# Side-chain recognition at an actinomycete phosphohydrolase

The target was a metal-dependent phosphohydrolase from Actinomycetes, possibly a single domain of the protein.

Target sequence: MTPDLRWPLPDHLDLRERLVTAWSSDRGYHDLQHLEEVLARLTELGAGDDVEVVLAAWFHDAVYDDAGNNEERSALLATEELSGIRSVDADEVARLVRLTERHRPEPGDRAGEVLCDADLAILAAPADRYATYVAGVRREYAAVPDDDFRRGRAAILRDLLDKPTLFHTAYAREHWEPTARANLAAELTGP

The starting design was a helical minibinder of 63 residues: MSSVRELLEELIEFLKRMGDEDEAKILEDFMKENPDSMDYALLKNSRMFAILFDALAKYRDSQ

Computed backbone of the complex, before any changes:
Amino acid sequence: MTPDLRWPLPDHLDLRERLVTAWSSDRGYHDLQHLEEVLARLTELGAGDDVEVVLAAWFHDAVYDDAGNNEERSALLATEELSGIRSVDADEVARLVRLTERHRPEPGDRAGEVLCDADLAILAAPADRYATYVAGVRREYAAVPDDDFRRGRAAILRDLLDKPTLFHTAYAREHWEPTARANLAAELTGP
Amino acid sequence: MSSVRELLEELIEFLKRMGDEDEAKILEDFMKENPDSMDYALLKNSRMFAILFDALAKYRDSQ
């Protein structure tokens, strides 16, 4: 049972159901479990009642396929679906969704920082969930030969480990970063 | 190959030698847009991740 599938628009349950369907269809790592985990991590960061941030989480991988440009297409979907809802700043939701492509919020952009950290919090998962995440990523690139995948993945992991910090918020740096670094190091030195 | 930057630079040079200018330009533009966040972008941007691996496959096949 997943208690933290928060939905901030009680008058728009039809939208919620369409998004659940989109997140449930033919996914690897970027599935409904990922969404559930992002929402739970937003609550941990104190952003669980931040309507635009929570909506951005719901939309950020709502479009996810091999056609690419997923974050921009998801941001456009957020604009389409939310522009008629006066209680929501649809442009802010779309802006936040776009940030999940590169995780580069401007200094002082607290909404961007919490969303990007929550999206990346999978790196700090317990070891068994981290392994499931890695298997999901591998499956998304099943056509890539193992040696090529390992070389590209290892370069990414080494760069992440070489950074002074992985997360933007002070909370995530204190509470998530040690576990994330352990997971990355273990993957880099594993089979 | 110790870093994403070093890997991409090697692959871009290879792609140019093979005449694959469009793919090389895509990787070059990615590096310019993400001077200190290429690793995060590659984790999230499945299109760029796929392009990286396609280039790696071509490079390996040429060895």

The site centred on the target helix bearing F149, I156 and L160, with Y141 and V144 nearby. Charged target residues surrounded this nonpolar surface, including R102, R104, D119, D148, D159 and K163. All structures and binding changes described here were computed, not measured.

## Trial 1: S to N at position 37

The binder's loop residue S37 lay against target R104. With N in its place, the binder was predicted to bind equally well. The longer polar side chain kept that contact and added none, and the starting design remained the current lead.

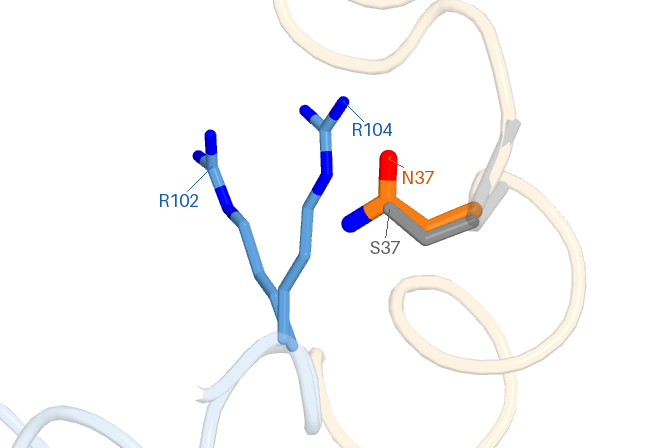
S to N at position 37 near target R102 and R104, with the old side chain gray, the new one orange and target residues blue. The close-ups each come from a single predicted structure, whose polar contacts are dashed; the text follows the consensus of the predictions, so the two can differ.

## Trial 2: M to W at position 1, F to V at position 53

Binder M1 grazed target R158, while F53, in helix 4, contacted target Y141, V144, D148, F149 and G152. On introducing both mutations, we saw steady predicted binding and kept neither. W1 reached target R151 and formed a backbone hydrogen bond to R158. V53 retained only V144 and D148, but binder F49 gained target G152 and R153, so gains and losses may have cancelled.

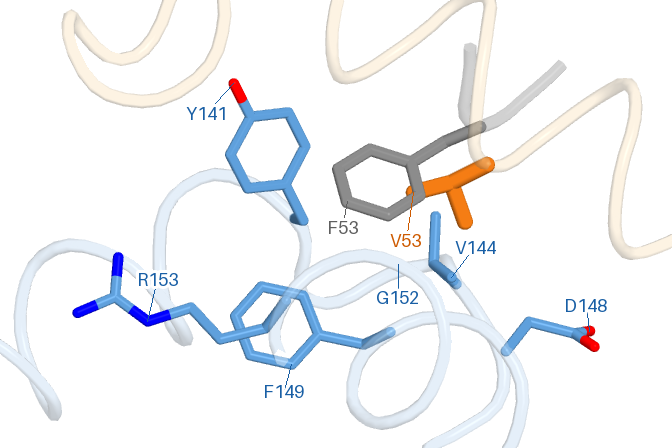
F to V at position 53, with target Y141, V144, D148 and F149.

## Trial 3: P to A at position 35, R to K at position 60

Binder P35 brushed target R104, and R60, in helix 4, formed salt bridges with target D147 and D148. The pair was a probable impairment in the model and was dropped. K60 kept the bridges, but A35 had no lasting contact, and binder S46 and F49 lost target Y141 and F149, respectively. Either a looser loop or the shorter cation could have been responsible.

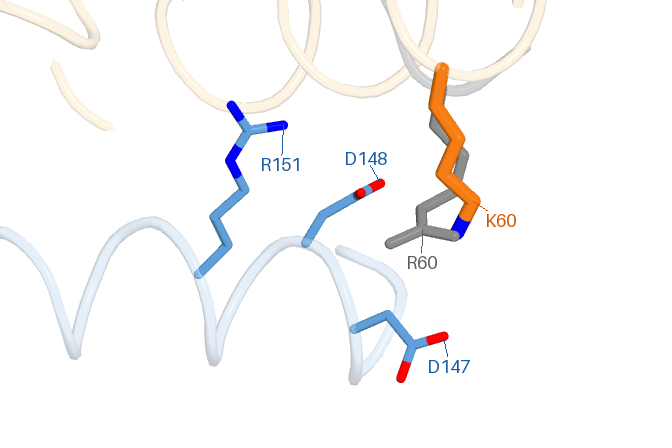
R to K at position 60, with target D147, D148 and R151.

## Trial 4: A to R at position 41

Binder A41, in helix 3, made only glancing contact with target E101 and R102. The predicted consequence of R was greatly weakened binding, and it was discarded. The variant could not be placed reliably on the target. A long, charged side chain may simply not have fitted there.

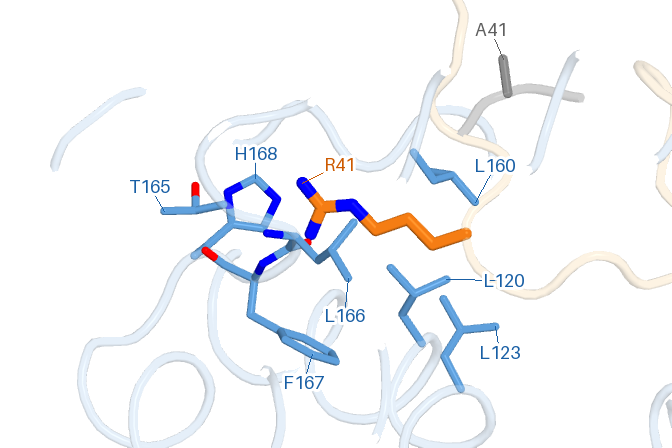
A to R at position 41, overlaid on the earlier design's pose, with target L120, L123, L166 and F167.

## Trial 5: L to F at position 42, A to N at position 57

Binder L42, in helix 3, rested on target I156, and A57 skirted target D148. With both mutations, the binder was predicted to bind worse, so the current lead stood. F42 still met I156 and N57 made only marginal contacts, while binder F49 lost target F149. The added bulk may have disturbed neighbouring packing, though neither mutation was isolated.

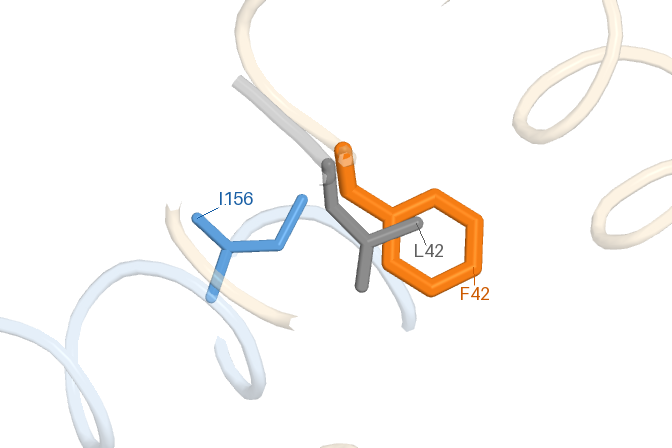
L to F at position 42, with target I156.

## Trial 6: V to A at position 4, L to H at position 43

Binder V4, in helix 1, contacted target A155, I156 and D159, and L43, in helix 3, covered target I156 and L160. Introducing the pair gave looser predicted binding, and it was set aside. A4 lost I156, while H43 traded its nonpolar partners for target Y133, to which it hydrogen-bonded. That bond probably could not repay the lost hydrophobic packing.

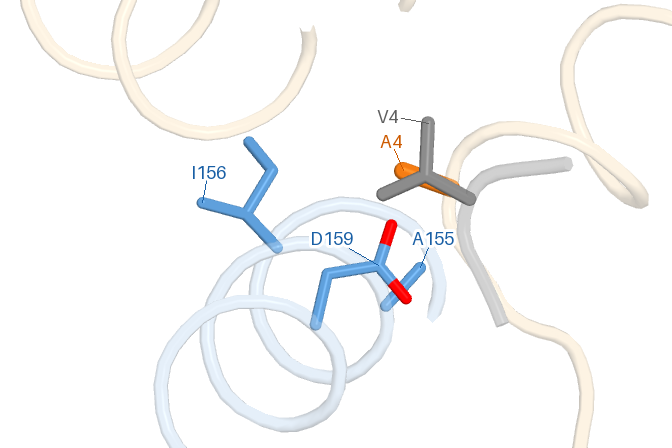
V to A at position 4, with target A155, I156 and D159.

## Trial 7: A to K at position 50

Binder A50, in helix 4, sat at the fringe of target Y141. K was a probable wash in the model and was not retained. It too only grazed Y141, and its charge found no partner.

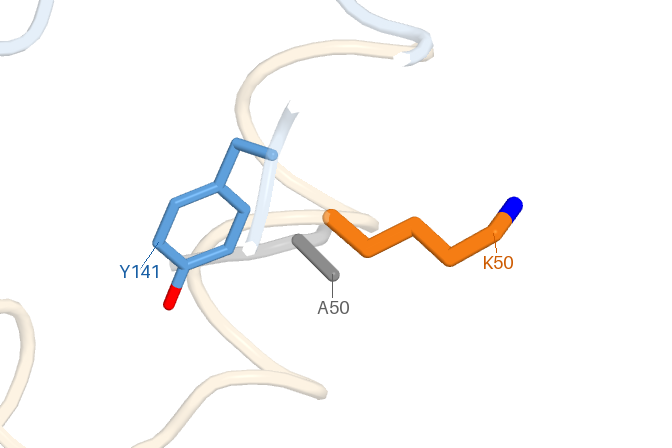
A to K at position 50, with target Y141.

## Trial 8: F to Y at position 53

Binder F53 lay among target Y141, V144, D148, F149 and G152. The computed consequence of adding a hydroxyl was preserved binding, leaving the current lead unchanged. Y53 hydrogen-bonded to the backbone of target F149 and R153 but lost Y141. The new bonds may only have offset that loss and the cost of desolvating the hydroxyl.

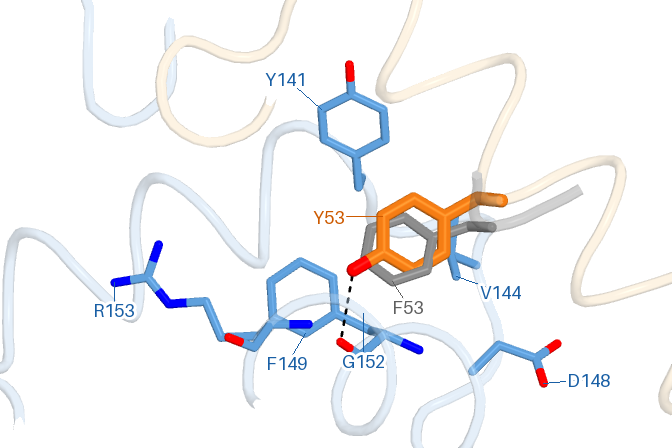
F to Y at position 53, with target Y141, F149 and R153.

## Trial 9: F to L at position 53

This mutation replaced the same binder ring, which spanned target Y141 to G152, with a branched aliphatic group. The binder was predicted to bind far better, and this variant became the current lead. L53 kept target Y141, V144 and F149, gave up D148 and G152, and binder F49 extended onto G152. Leucine plausibly left room for F49 while still reaching both target rings, whereas valine had reached neither and tyrosine only F149.

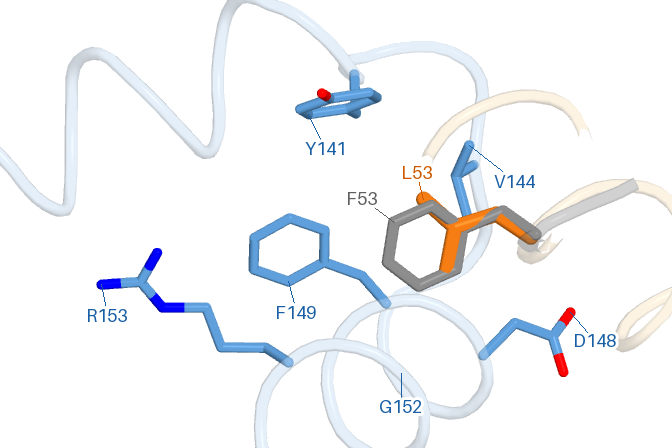
F to L at position 53, with target Y141, V144, F149 and G152.

## Trial 10: A to K at position 50, alongside L53

In the new lead, binder A50 still only brushed target Y141. Introducing K gave steady predicted binding, and A stayed. This time K50 lay against Y141 and formed a salt bridge with target D66. Such a peripheral ion pair may have gained little over contact with water.

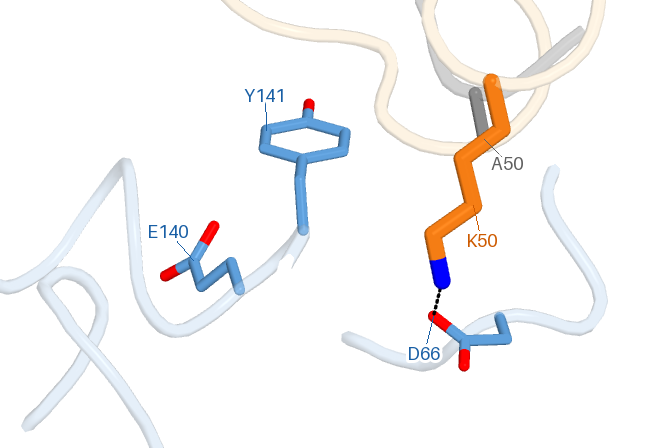
A to K at position 50, with target D66, E140 and Y141.

## Trial 11: L to A at position 7, K to E at position 44

Binder L7, in helix 1, lightly touched target R151, G152 and A155, and K44, in helix 3, formed a salt bridge with target D119. The model made this pair a probable, and severe, impairment, so it was rejected. A7 lost steady contact, and E44 sat near the like charges of target E71 and D119. Repulsion was the likeliest cause, although shrinking L7 could also have loosened the binder's fold.

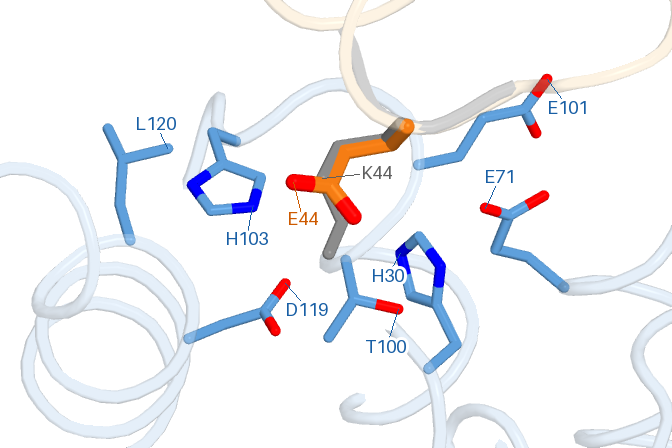
K to E at position 44, with target E71, E101 and D119.

## Trial 12: D to A at position 39, A to K at position 50

Binder D39, in helix 3, touched target L160 and paired with K163 but lay close to the acidic D159; binder A50 grazed target Y141. The predicted consequence was preserved binding, and neither mutation was adopted. A39 contacted target I156 and L160, and K50 leaned on Y141. Losing an attraction and a repulsion together may have left the balance intact.

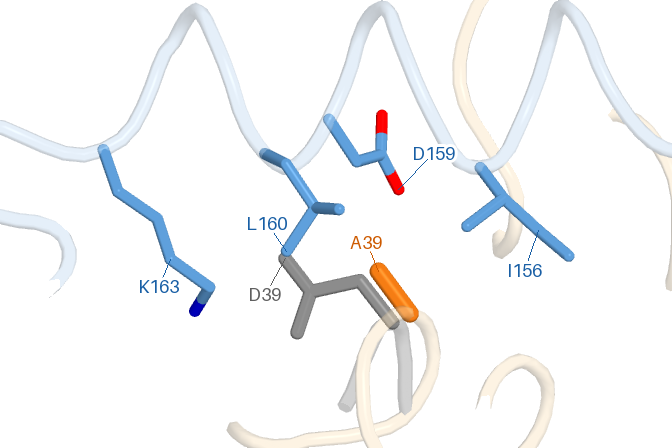
D to A at position 39, with target I156, D159, L160 and K163.

## Trial 13: K to M at position 44, F to Q at position 49

Binder K44 paired with target D119, and F49, in helix 4, nestled against target Y141, F149, G152 and I156. With both replaced, the binder was predicted to bind far worse, and the current lead held. M44 touched target H103 and D119 without a salt bridge, while Q49 kept only Y141, now with a hydrogen bond. The lost charge, the lost aromatic packing or both could explain the drop.

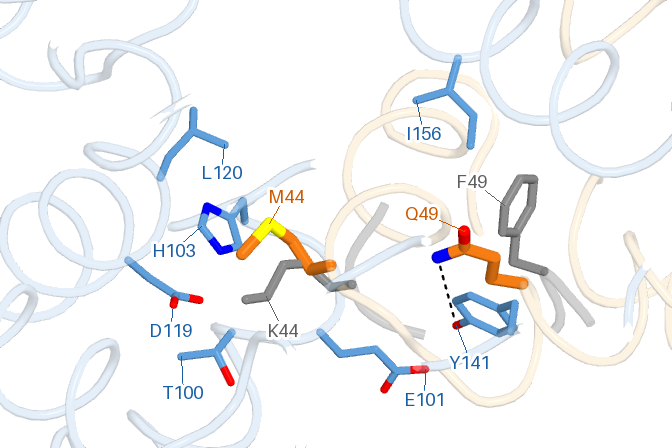
K to M at position 44 and F to Q at position 49, with target H103, D119, Y141 and I156.

## Trial 14: L to M at position 43

In the current lead, binder L43 rested on target I156. On introducing M, we saw steady predicted binding, and L was kept. M43 touched both I156 and target L160, suggesting that this patch accepted another nonpolar chain of similar size.

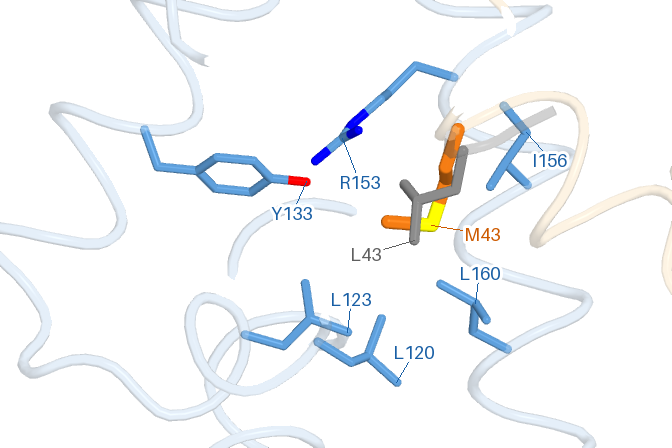
L to M at position 43, with target Y133, I156 and L160.

## Trial 15: E to A at position 33

Binder E33, in helix 2, made only slight contact with target R102 in this lead. A was a probable wash in the model and was not carried forward. It likewise grazed R102, so the glutamate had probably contributed little.

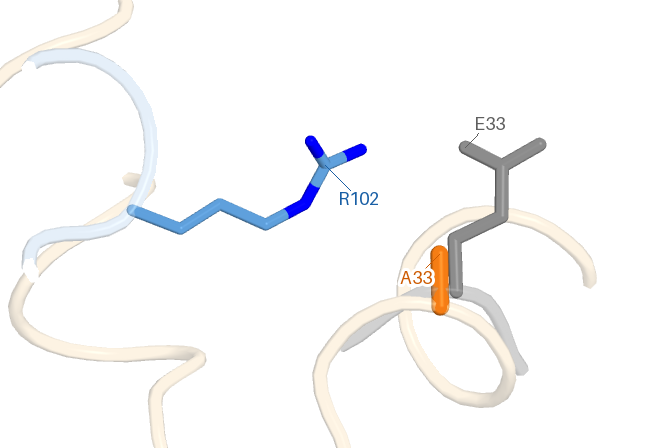
E to A at position 33, with target R102.

## Trial 16: S to A at position 3, S to N at position 37

Binder S3, in helix 1, brushed target A155, R158 and D159, and S37 lay against target R104. The predicted consequence was strengthened binding, and both mutations entered the current lead. A3 settled against A155 and R158 with a backbone hydrogen bond to D159, and binder S2 switched its hydrogen bond from R158 to D159. N37 bonded to the backbone of target R102. Its earlier neutrality hinted at a role for the helix-favouring A3, but the background had changed and A3 was never tried alone.

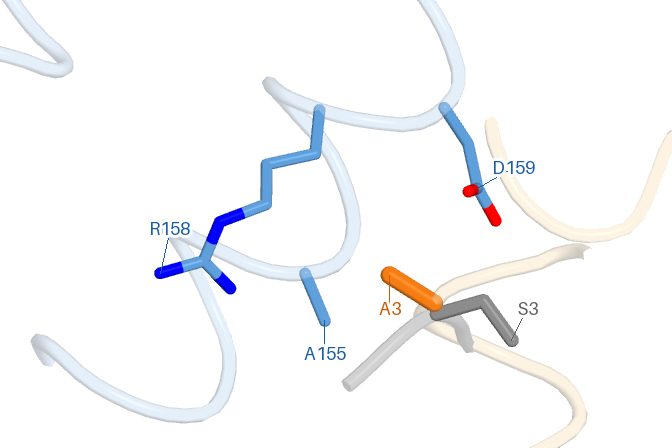
S to A at position 3, with target A155, R158 and D159.

## Trial 17: M to L at position 38, D to P at position 39

Binder M38 had no lasting target contact, while D39 touched target D159 and L160 and paired with K163. With both mutations, the binder was predicted to bind equally well, and neither was kept. L38 also stayed clear, and P39 lay against target I156, D159, L160 and K163. Proline was probably tolerated because it sat near the start of helix 3.

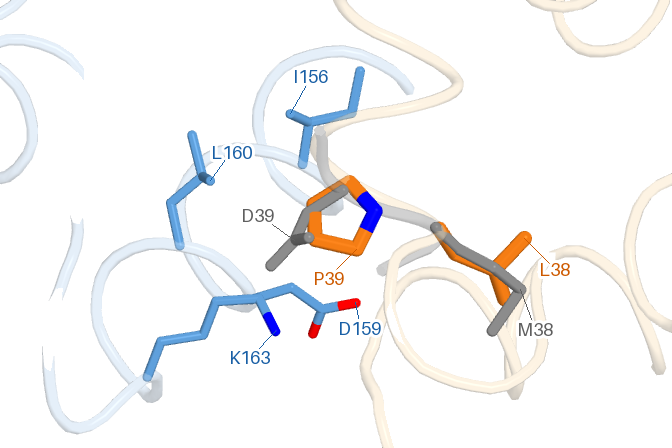
D to P at position 39 and M to L at position 38, with target I156, D159, L160 and K163.

## What the target favoured

The best design carried F to L at position 53, S to A at position 3 and S to N at position 37, and was predicted to bind far better than the start.

Final sequence: MSAVRELLEELIEFLKRMGDEDEAKILEDFMKENPDNMDYALLKNSRMFAILLDALAKYRDSQ

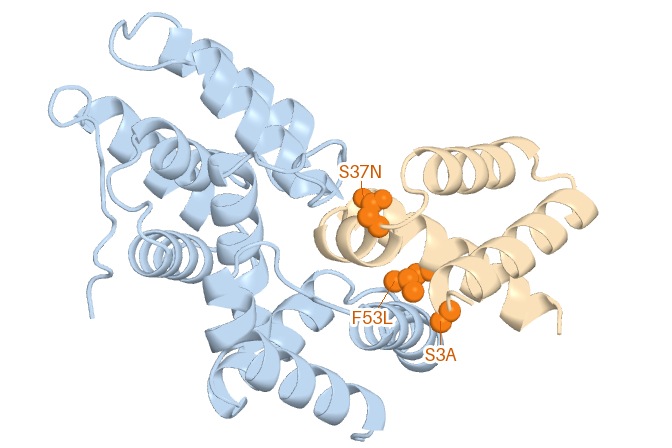
The final complex, with the target pale blue, the binder pale orange and side chains differing from the start as orange spheres.

The predictions favoured well-fitted nonpolar side chains: binder L53 and F49 against target Y141 and F149, V4 and L42 against target I156, and L or M at position 43. Binder Y40 also lay against target L120 and L160 but was never varied. Around this core, they favoured a positive charge at binder position 44, facing target D61 and D119, and the combination of A3 and N37. The substitutions tried at binder positions 33, 38, 39 and 50 mattered little.

The predictions argued against R at binder position 41 and, from paired mutations only, against an acidic or neutral residue at 44 and polar residues at 43 or 49. Extra hydrogen bonds and salt bridges did not reliably help, and the largest predicted gain came from a smaller hydrophobic side chain.